# Fitting a nanobody to the helical face of Protein C10

This site on Protein C10, from Chironomini, posed a problem of mixed chemistry. Its helices displayed aromatic and aliphatic side chains close to arginines and glutamates, so a binder had to cover greasy surface without leaving charges buried and unpaired. All structures and outcomes described here were computed by a model, and none was measured.

Target sequence: MSHSINLETTRSILIDILKAITLPENSKRINDAKSASGKETIKFFQNVFPIVMEIQMQVVTKYGFAGREGLVLYEQLVREFENTDQEIARLREQIRQNYLPPMSSGSSPDILI

Starting nanobody (VHH): QVQLVETGGGLVQPGGSLRLSCTASGFILSYFINTWYRQAPGKQRELVAVIESDDDRTNYTDSVRGRFTISRDNTKNMVYLQMNSLKPEDTAVYYCNVLGLDSWGQGTQVTVSS

Co-folded model of the target and the binder:
Amino acid sequence: MSHSINLETTRSILIDILKAITLPENSKRINDAKSASGKETIKFFQNVFPIVMEIQMQVVTKYGFAGREGLVLYEQLVREFENTDQEIARLREQIRQNYLPPMSSGSSPDILI
Amino acid sequence: QVQLVETGGGLVQPGGSLRLSCTASGFILSYFINTWYRQAPGKQRELVAVIESDDDRTNYTDSVRGRFTISRDNTKNMVYLQMNSLKPEDTAVYYCNVLGLDSWGQGTQVTVSS
Repeated sequence: MSHSINLETTRSILIDILKAITLPENSKRINDAKSASGKETIKFFQNVFPIVMEIQMQVVTKYGFAGREGLVLYEQLVREFENTDQEIARLREQIRQNYLPPMSSGSSPDILI
Repeated sequence: QVQLVETGGGLVQPGGSLRLSCTASGFILSYFINTWYRQAPGKQRELVAVIESDDDRTNYTDSVRGRFTISRDNTKNMVYLQMNSLKPEDTAVYYCNVLGLDSWGQGTQVTVSS
């Protein structure tokens, strides 16, 4: 089912998502939600992730991935491609850093905002 | 099609234990951040537990921390919620989901009654 898009289209979608996340209005929404979550990790997942997911849904809908089910199936495709493509893995990690709380295993977080 | 099915709920006395199971079809659970939510009568659905996709880091709401454990079995495409030291305020319908997905199954009823 999700096999209809290729590696290069997958990269283009990931780049479009990063561009959308970095638009000033979206970046402000994300940063405000991060601040409101404080240090409580569960609230970070409750407050920040839905904003980033909505942005991702708006992008992937343009490529035929409708609704939240479409986003889930798209993410599964990305996970399969990242096993064999380092650029996809890098782009996905950059997107994830916008909605994951800082690492708790002694590593400095790559992104606080 | 993407489906999540919850099982393992039931009636239990305070201090008891239950293990909830979540089975996914149509996608690979371990690719996503997996969650358990609960909804008590007259209340909004609340996020209870999270397990992250890449490093299996877990997080819990304060009211269940130390009592509930989320875990995942990648070979069975399943997520679990081990619930110990159950209290009447844990009574709710429990739902598993992928973080951010708003398509919900029927859930599984947990009733903690003295």

Residues are numbered sequentially along each chain, not by an antibody scheme. Each variant was made from the best design so far and compared with it, and its edits were carried forward only where stated.

## CDR3 near the target's R68, and the edge of CDR2

The first edit was L101→F in the binder's CDR3 loop, where the leucine rested against the target's R68. The variant scored above the starting design and became the best design so far. The phenylalanine kept R68 and also reached the target's L71 and V72, while binder V2 gained contact with R68 and binder Y31 lost the target's E80. The broader ring probably covered hydrophobic surface that leucine could not reach.

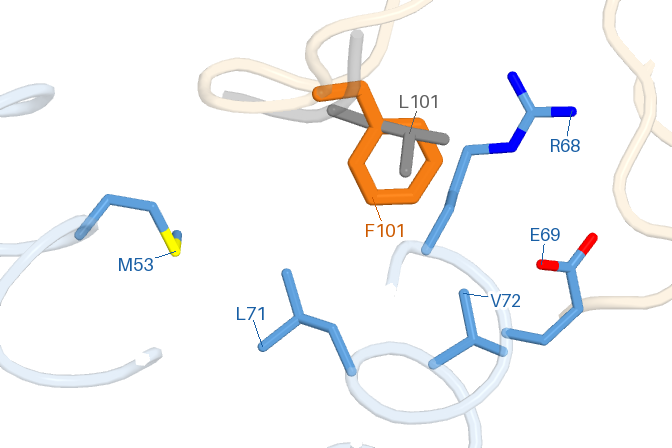
L101→F, with the old side chain in gray, the new one in orange and target residues, including R68, L71 and V72, in blue. In every panel, a dashed line is a polar contact in that particular model; the discussion ignores those that don't recur across predictions.

In CDR2, R57→M replaced an arginine that only grazed the target's M103 and S104. The score was essentially unchanged. Methionine found no lasting contact, suggesting that this peripheral position contributed little with or without a charge.

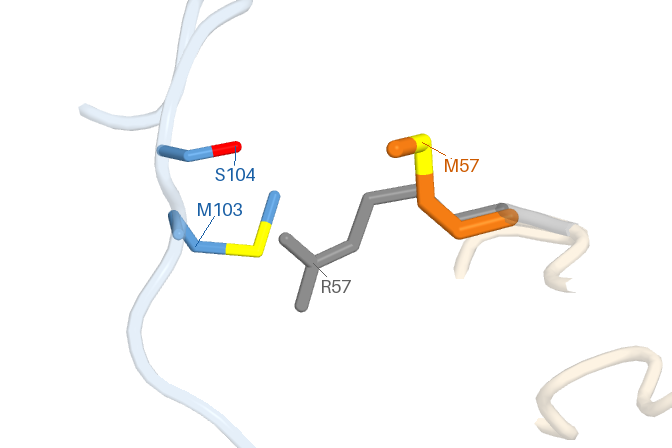
R57→M beside the target's M103 and S104.

G100→Y and S103→L came together in CDR3. The glycine had brushed the target's F49 and M53, and the serine had hydrogen-bonded to its R68. The pair was predicted to destabilize the complex. Tyrosine lay against F49 and M53 and bonded to the M53 backbone, but leucine offered R68 only packing, and binder V2 lost its hold on that arginine. The lost polar contacts may have outweighed the added surface, though neither edit was tested alone.

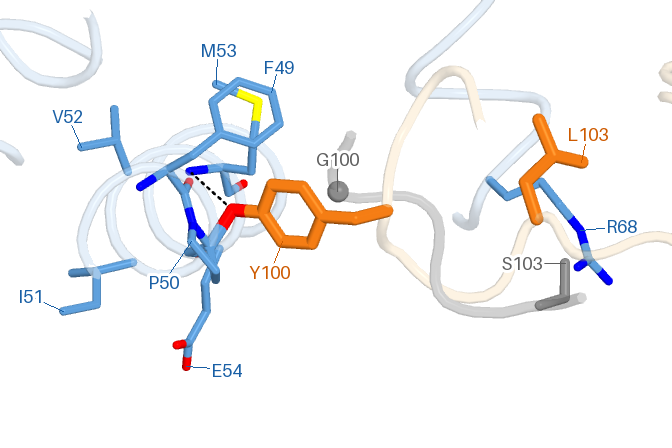
G100→Y and S103→L with the target's F49, M53 and R68.

D54→R and D55→G removed neighbouring acids from CDR2. Binder D54 had formed salt bridges with the target's R79, R92 and R96, whereas D55 had no regular partner. This variant scored about level with the best design so far. The new arginine sat near those same positive charges, but it paired with the target's E82, and the binder shifted position. That rearrangement may have offset the expected repulsion.

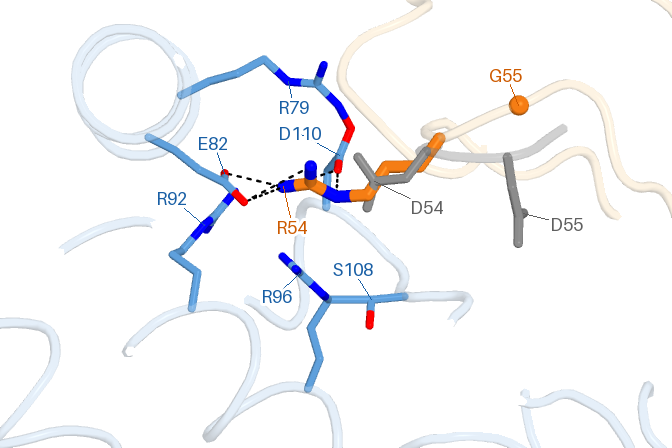
D54→R and D55→G with the target's R79, E82, R92 and R96.

## CDR1 along the helix from V72 to E80

F27→Q and Y31→L replaced two CDR1 aromatics. F27 had leaned on the target's V72, while Y31 lay against its Q76 and R79, with a backbone hydrogen bond to R79. The score hardly moved. Glutamine lost V72, but leucine preserved the tyrosine's contacts and added the target's E75. New packing by binder F32 and I33 may also have helped to balance the loss.

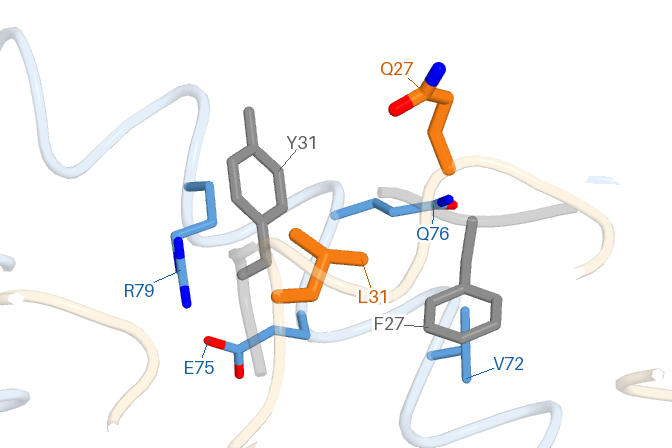
F27→Q and Y31→L along the target's V72, E75, Q76 and R79.

The next variant combined F32→A in CDR1 with T58→N in CDR2. The phenylalanine had covered the target's V72 and E75, and the threonine had no stable contact. It scored far below the best design so far. Neither new residue engaged the target, and a new salt bridge from binder D102 to target R68 did not make up the difference. Removing the ring was the likelier cause, since a methyl group cannot fill the same space.

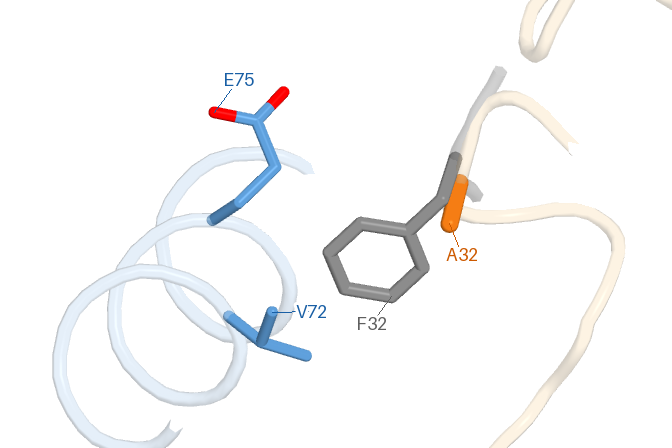
F32→A opposite the target's V72 and E75.

## The surface around the target's F49 and R96

L99→E and G100→S altered CDR3, where the leucine sat against the target's F45 and F49 and the glycine lightly met F49 and M53. The result was inferior by the score. Both new residues touched F49, but the glutamate lost F45 and lay close to the target's E75. Placing an acid on hydrophobic surface beside another acid probably carried a cost.

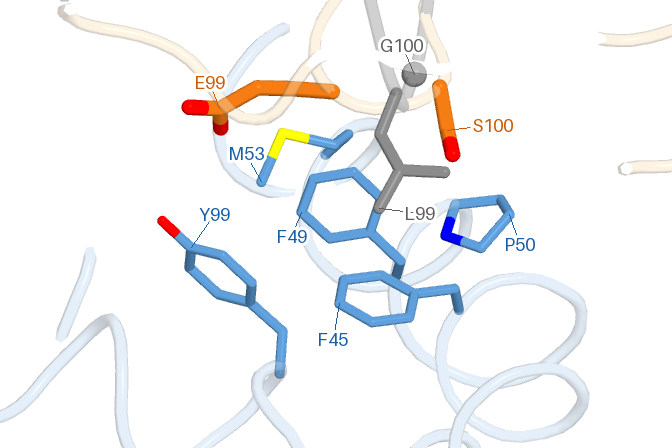
L99→E and G100→S with the target's F45, F49 and M53.

I33→D in CDR1 was paired with G100→D in CDR3. Both old residues had made only glancing contact, the isoleucine with the target's F45, F49, Y99 and L100, and the glycine with its F49 and M53. The edits were predicted to stabilize the complex, and both joined F101 in the best design so far. Binder D33 formed a salt bridge with target R96, while D100 settled against target F49 and P50. Either could have supplied the gain, since each turned a loose contact into a defined one.

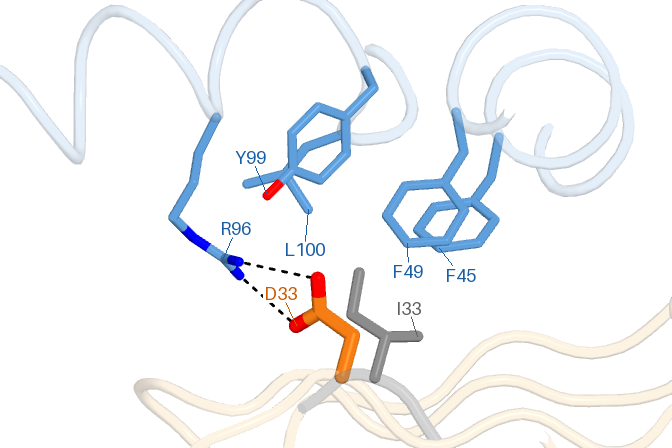
I33→D among the target's F45, F49, R96, Y99 and L100.

L99→E was then made alone. In the updated design, this binder leucine nestled among the target's M53, L71 and V72. The variant scored far below the best design so far, and the model could not place it reliably on the target. Stripping water from a carboxylate is costly, and this nonpolar patch presumably offered nothing in return.

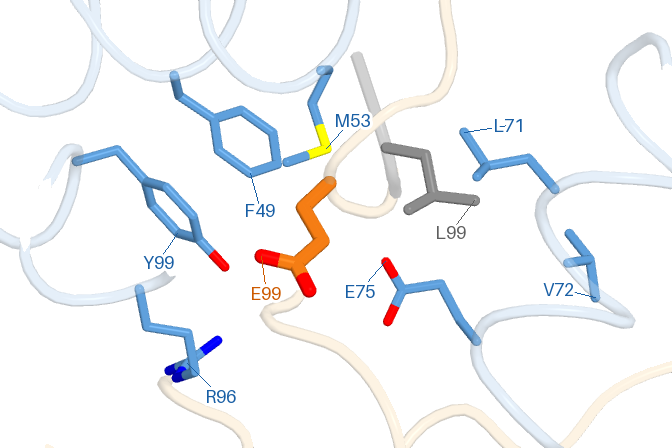
L99→E laid onto the earlier design's pose, near the target's M53, L71, V72 and E75.

D54→G and L99→G removed the binder side chains that met, respectively, the target's arginine cluster (R79, R92, R96) and its M53, L71 and V72. Together they were predicted to destabilize the complex. The glycines kept only faint contacts, although new hydrogen bonds appeared elsewhere. Because D54 had been replaced earlier without a net penalty, the missing leucine was the stronger suspect.

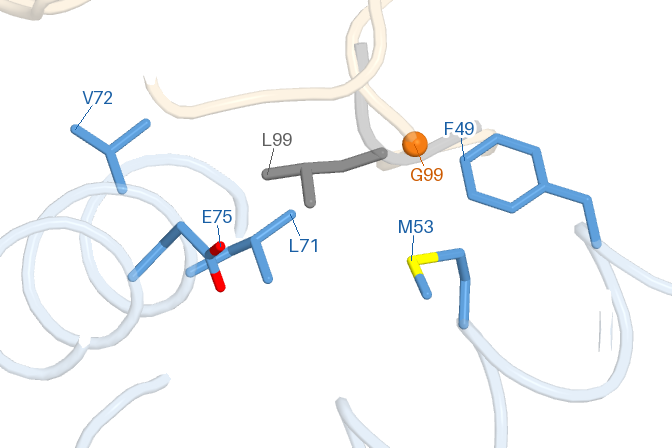
L99→G facing the target's F49, M53, L71 and V72.

D33→E lengthened the binder acid that paired with target R96, and T58→V changed a CDR2 residue with no consistent contact. The variant roughly tied with the best design so far. Glutamate kept the salt bridge and touched the target's F49 and L100, while valine stayed unengaged. The site seemed to accept either length of acid.

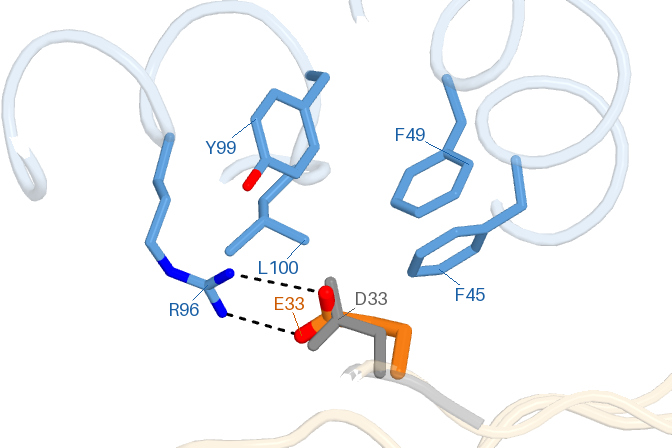
D33→E with the target's F49, R96 and L100.

R57→H and L99→I changed a binder arginine that skimmed the target's M103 and S107 and the leucine seated on its M53, L71 and V72. No real difference in score followed. Histidine had no settled partner, and isoleucine met the same residues as leucine. The patch apparently tolerated different branching in a hydrophobic side chain of the same size.

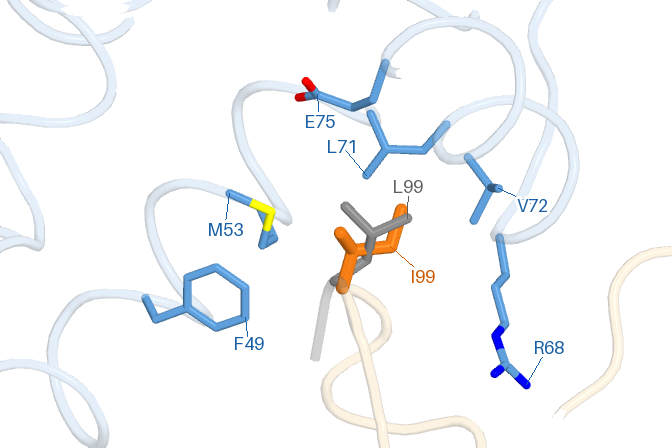
L99→I against the target's M53, L71 and V72.

## The CDR1 aromatics and the target's R79

F27→Y and F32→K were made together in CDR1. Both rings had touched the target's V72, and F32 also met its E75 and Q76. This variant was far inferior by the score. No dependable binding arrangement emerged, so its contacts could not be read. The earlier drop with F32→A pointed to the loss of that ring again, though the tyrosine could have contributed.

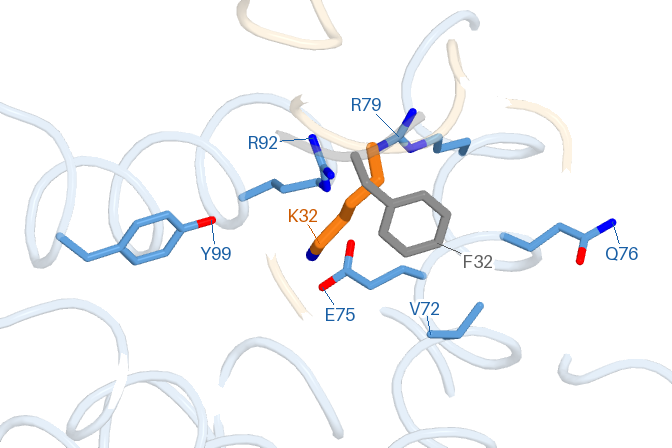
F32→K with the target's V72, E75, Q76 and R79.

F27→G, on its own, removed one of the binder's rings from the target's V72. It scored below the best design so far. Glycine made no lasting contact, and the backbone hydrogen bond from binder I28 to target Q76 disappeared. The variant containing F27→Q had lost both interactions without a net cost, so glycine's flexibility may have mattered here, or Y31→L may have compensated there.

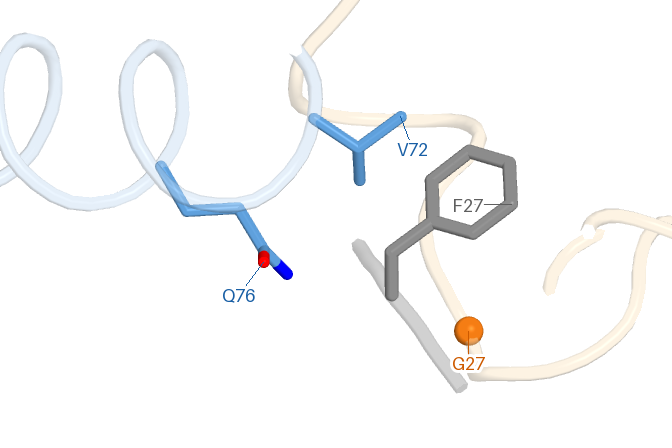
F27→G near the target's V72 and Q76.

S53→I in CDR2 accompanied L99→I in CDR3. The serine had hydrogen-bonded to the target's R92, and the leucine lay on its M53, L71 and V72. The combination was predicted to destabilize the complex. Binder I99 retained the leucine's partners, while I53 pressed against target R79 and R96 with no hydroxyl to offer. Since L99→I had been tolerated before, the loss of a polar group among arginines was the likelier explanation.

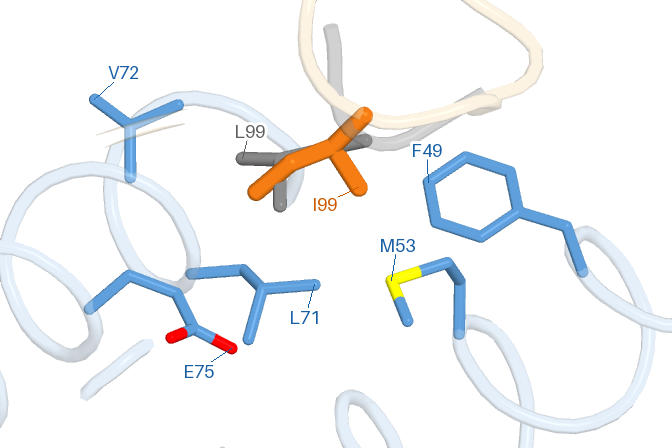
L99→I with the target's F49, M53, L71 and V72.

Y31→R and D100→G edited CDR1 and CDR3. The tyrosine had stretched across the target's Q76, R79 and E80, hydrogen-bonding to E80, and the aspartate had rested on its F49 and P50. By the score, the variant was inferior. Arginine kept only the backbone bond to R79, and glycine scarcely reached the target. Packing was lost at both positions, so either edit could have been responsible.

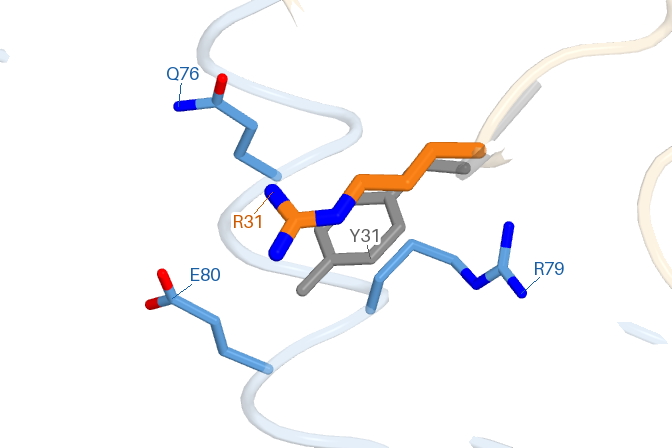
Y31→R beside the target's Q76, R79 and E80.

F27→W and Y31→Q changed the binder ring on target V72 and the one spanning target Q76, R79 and E80. The pair scored below the best design so far. Tryptophan still touched V72. Glutamine bonded to Q76 and kept the backbone bond to R79, but no longer covered R79 or E80, and binder I28 lost its bond to Q76. Reduced coverage or a loop disturbed by the larger ring could explain the decline.

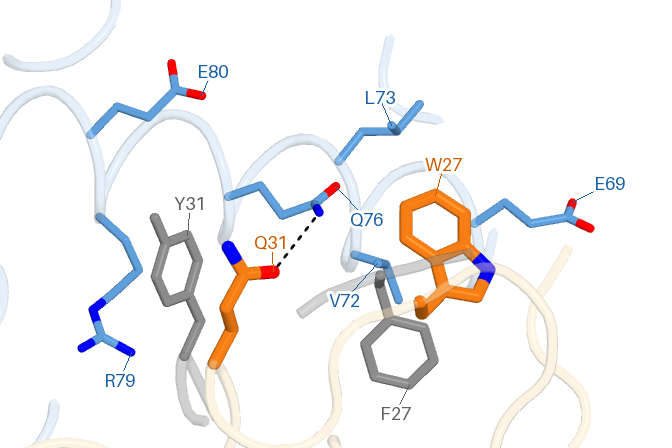
F27→W and Y31→Q along the target's V72, Q76, R79 and E80.

Y31→F removed the binder hydroxyl that bonded to target E80, while R57→K replaced the arginine loosely adjoining target M103 and S107. Predicted stability stayed about the same. Phenylalanine still covered the target's Q76, R79 and E80, and lysine merely brushed its S108. Packing therefore seemed to matter more at position 31 than the hydroxyl did.

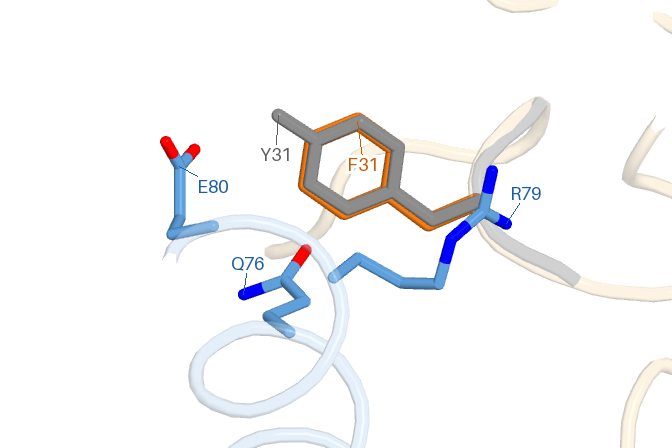
Y31→F against the target's Q76, R79 and E80.

## The margins of CDR2 and CDR3

D55→G and D102→N removed two binder acids, neither in sustained contact with the target. The variant was superior by the score, and both edits were kept. The new residues were equally unengaged, and the only added contact was a hydrogen bond from binder S53 to target R96. The contacts did not clearly explain the gain, which may have come indirectly from loop shape or overall charge.

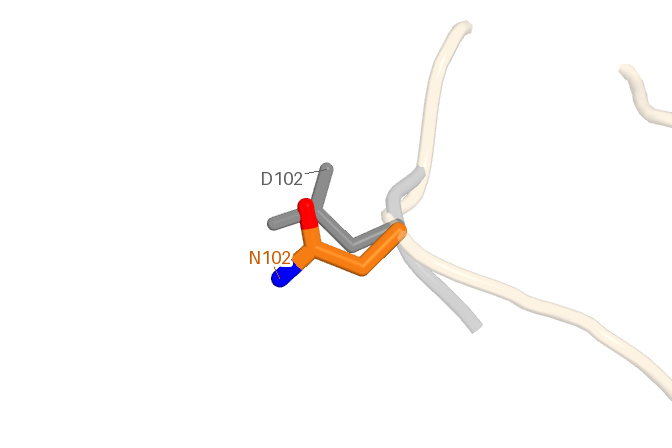
D102→N, with no target residue close enough to be drawn.

## What this target wants from a binder

The best design overall carried I33→D, D55→G, G100→D, L101→F and D102→N. It scored far above the starting nanobody, and its interface was predicted with confidence.

Final sequence: QVQLVETGGGLVQPGGSLRLSCTASGFILSYFDNTWYRQAPGKQRELVAVIESDGDRTNYTDSVRGRFTISRDNTKNMVYLQMNSLKPEDTAVYYCNVLDFNSWGQGTQVTVSS

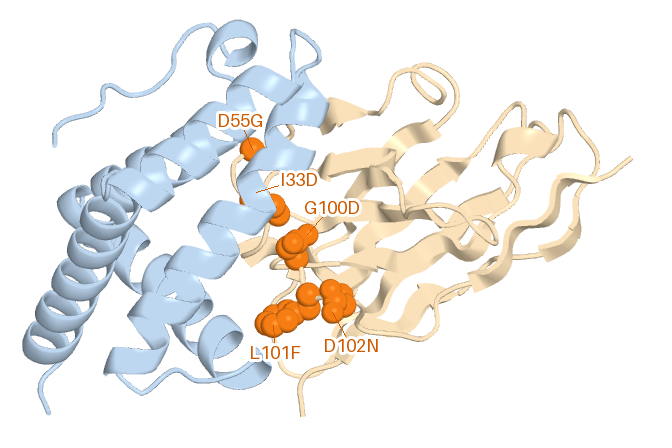
The whole final complex, with the target in pale blue, the binder in pale orange and the side chains that differ from the start as orange spheres.

The predictions favored hydrophobic cover for the target's surface around L71 and V72: phenylalanine at binder position 32, leucine or isoleucine at 99, and phenylalanine at 101, the only improvement traced to a single edit. Beside these, they supported keeping F27 and a side chain at 31 that could lie along the helix, such as tyrosine or phenylalanine. Binder L47 and V50 covered the target's I42 and F45 but were never varied.

Toward the target's R79, R92 and R96, the predictions favored polar partners, with aspartate or glutamate at binder position 33 and serine at 53. Binder D54 also paired with these arginines, though it did not appear indispensable. Aspartate at 100, glycine at 55 and asparagine at 102 belonged to favored combinations, but their separate contributions remained unknown.

The clearest thing to avoid, by these predictions, was glutamate at binder position 99. Glycine at 27 was also disfavored on its own. Paired edits further argued against removing the ring at 32, glycine at 99, isoleucine at 53, arginine or glutamine at 31, and tyrosine at 100 together with leucine at 103.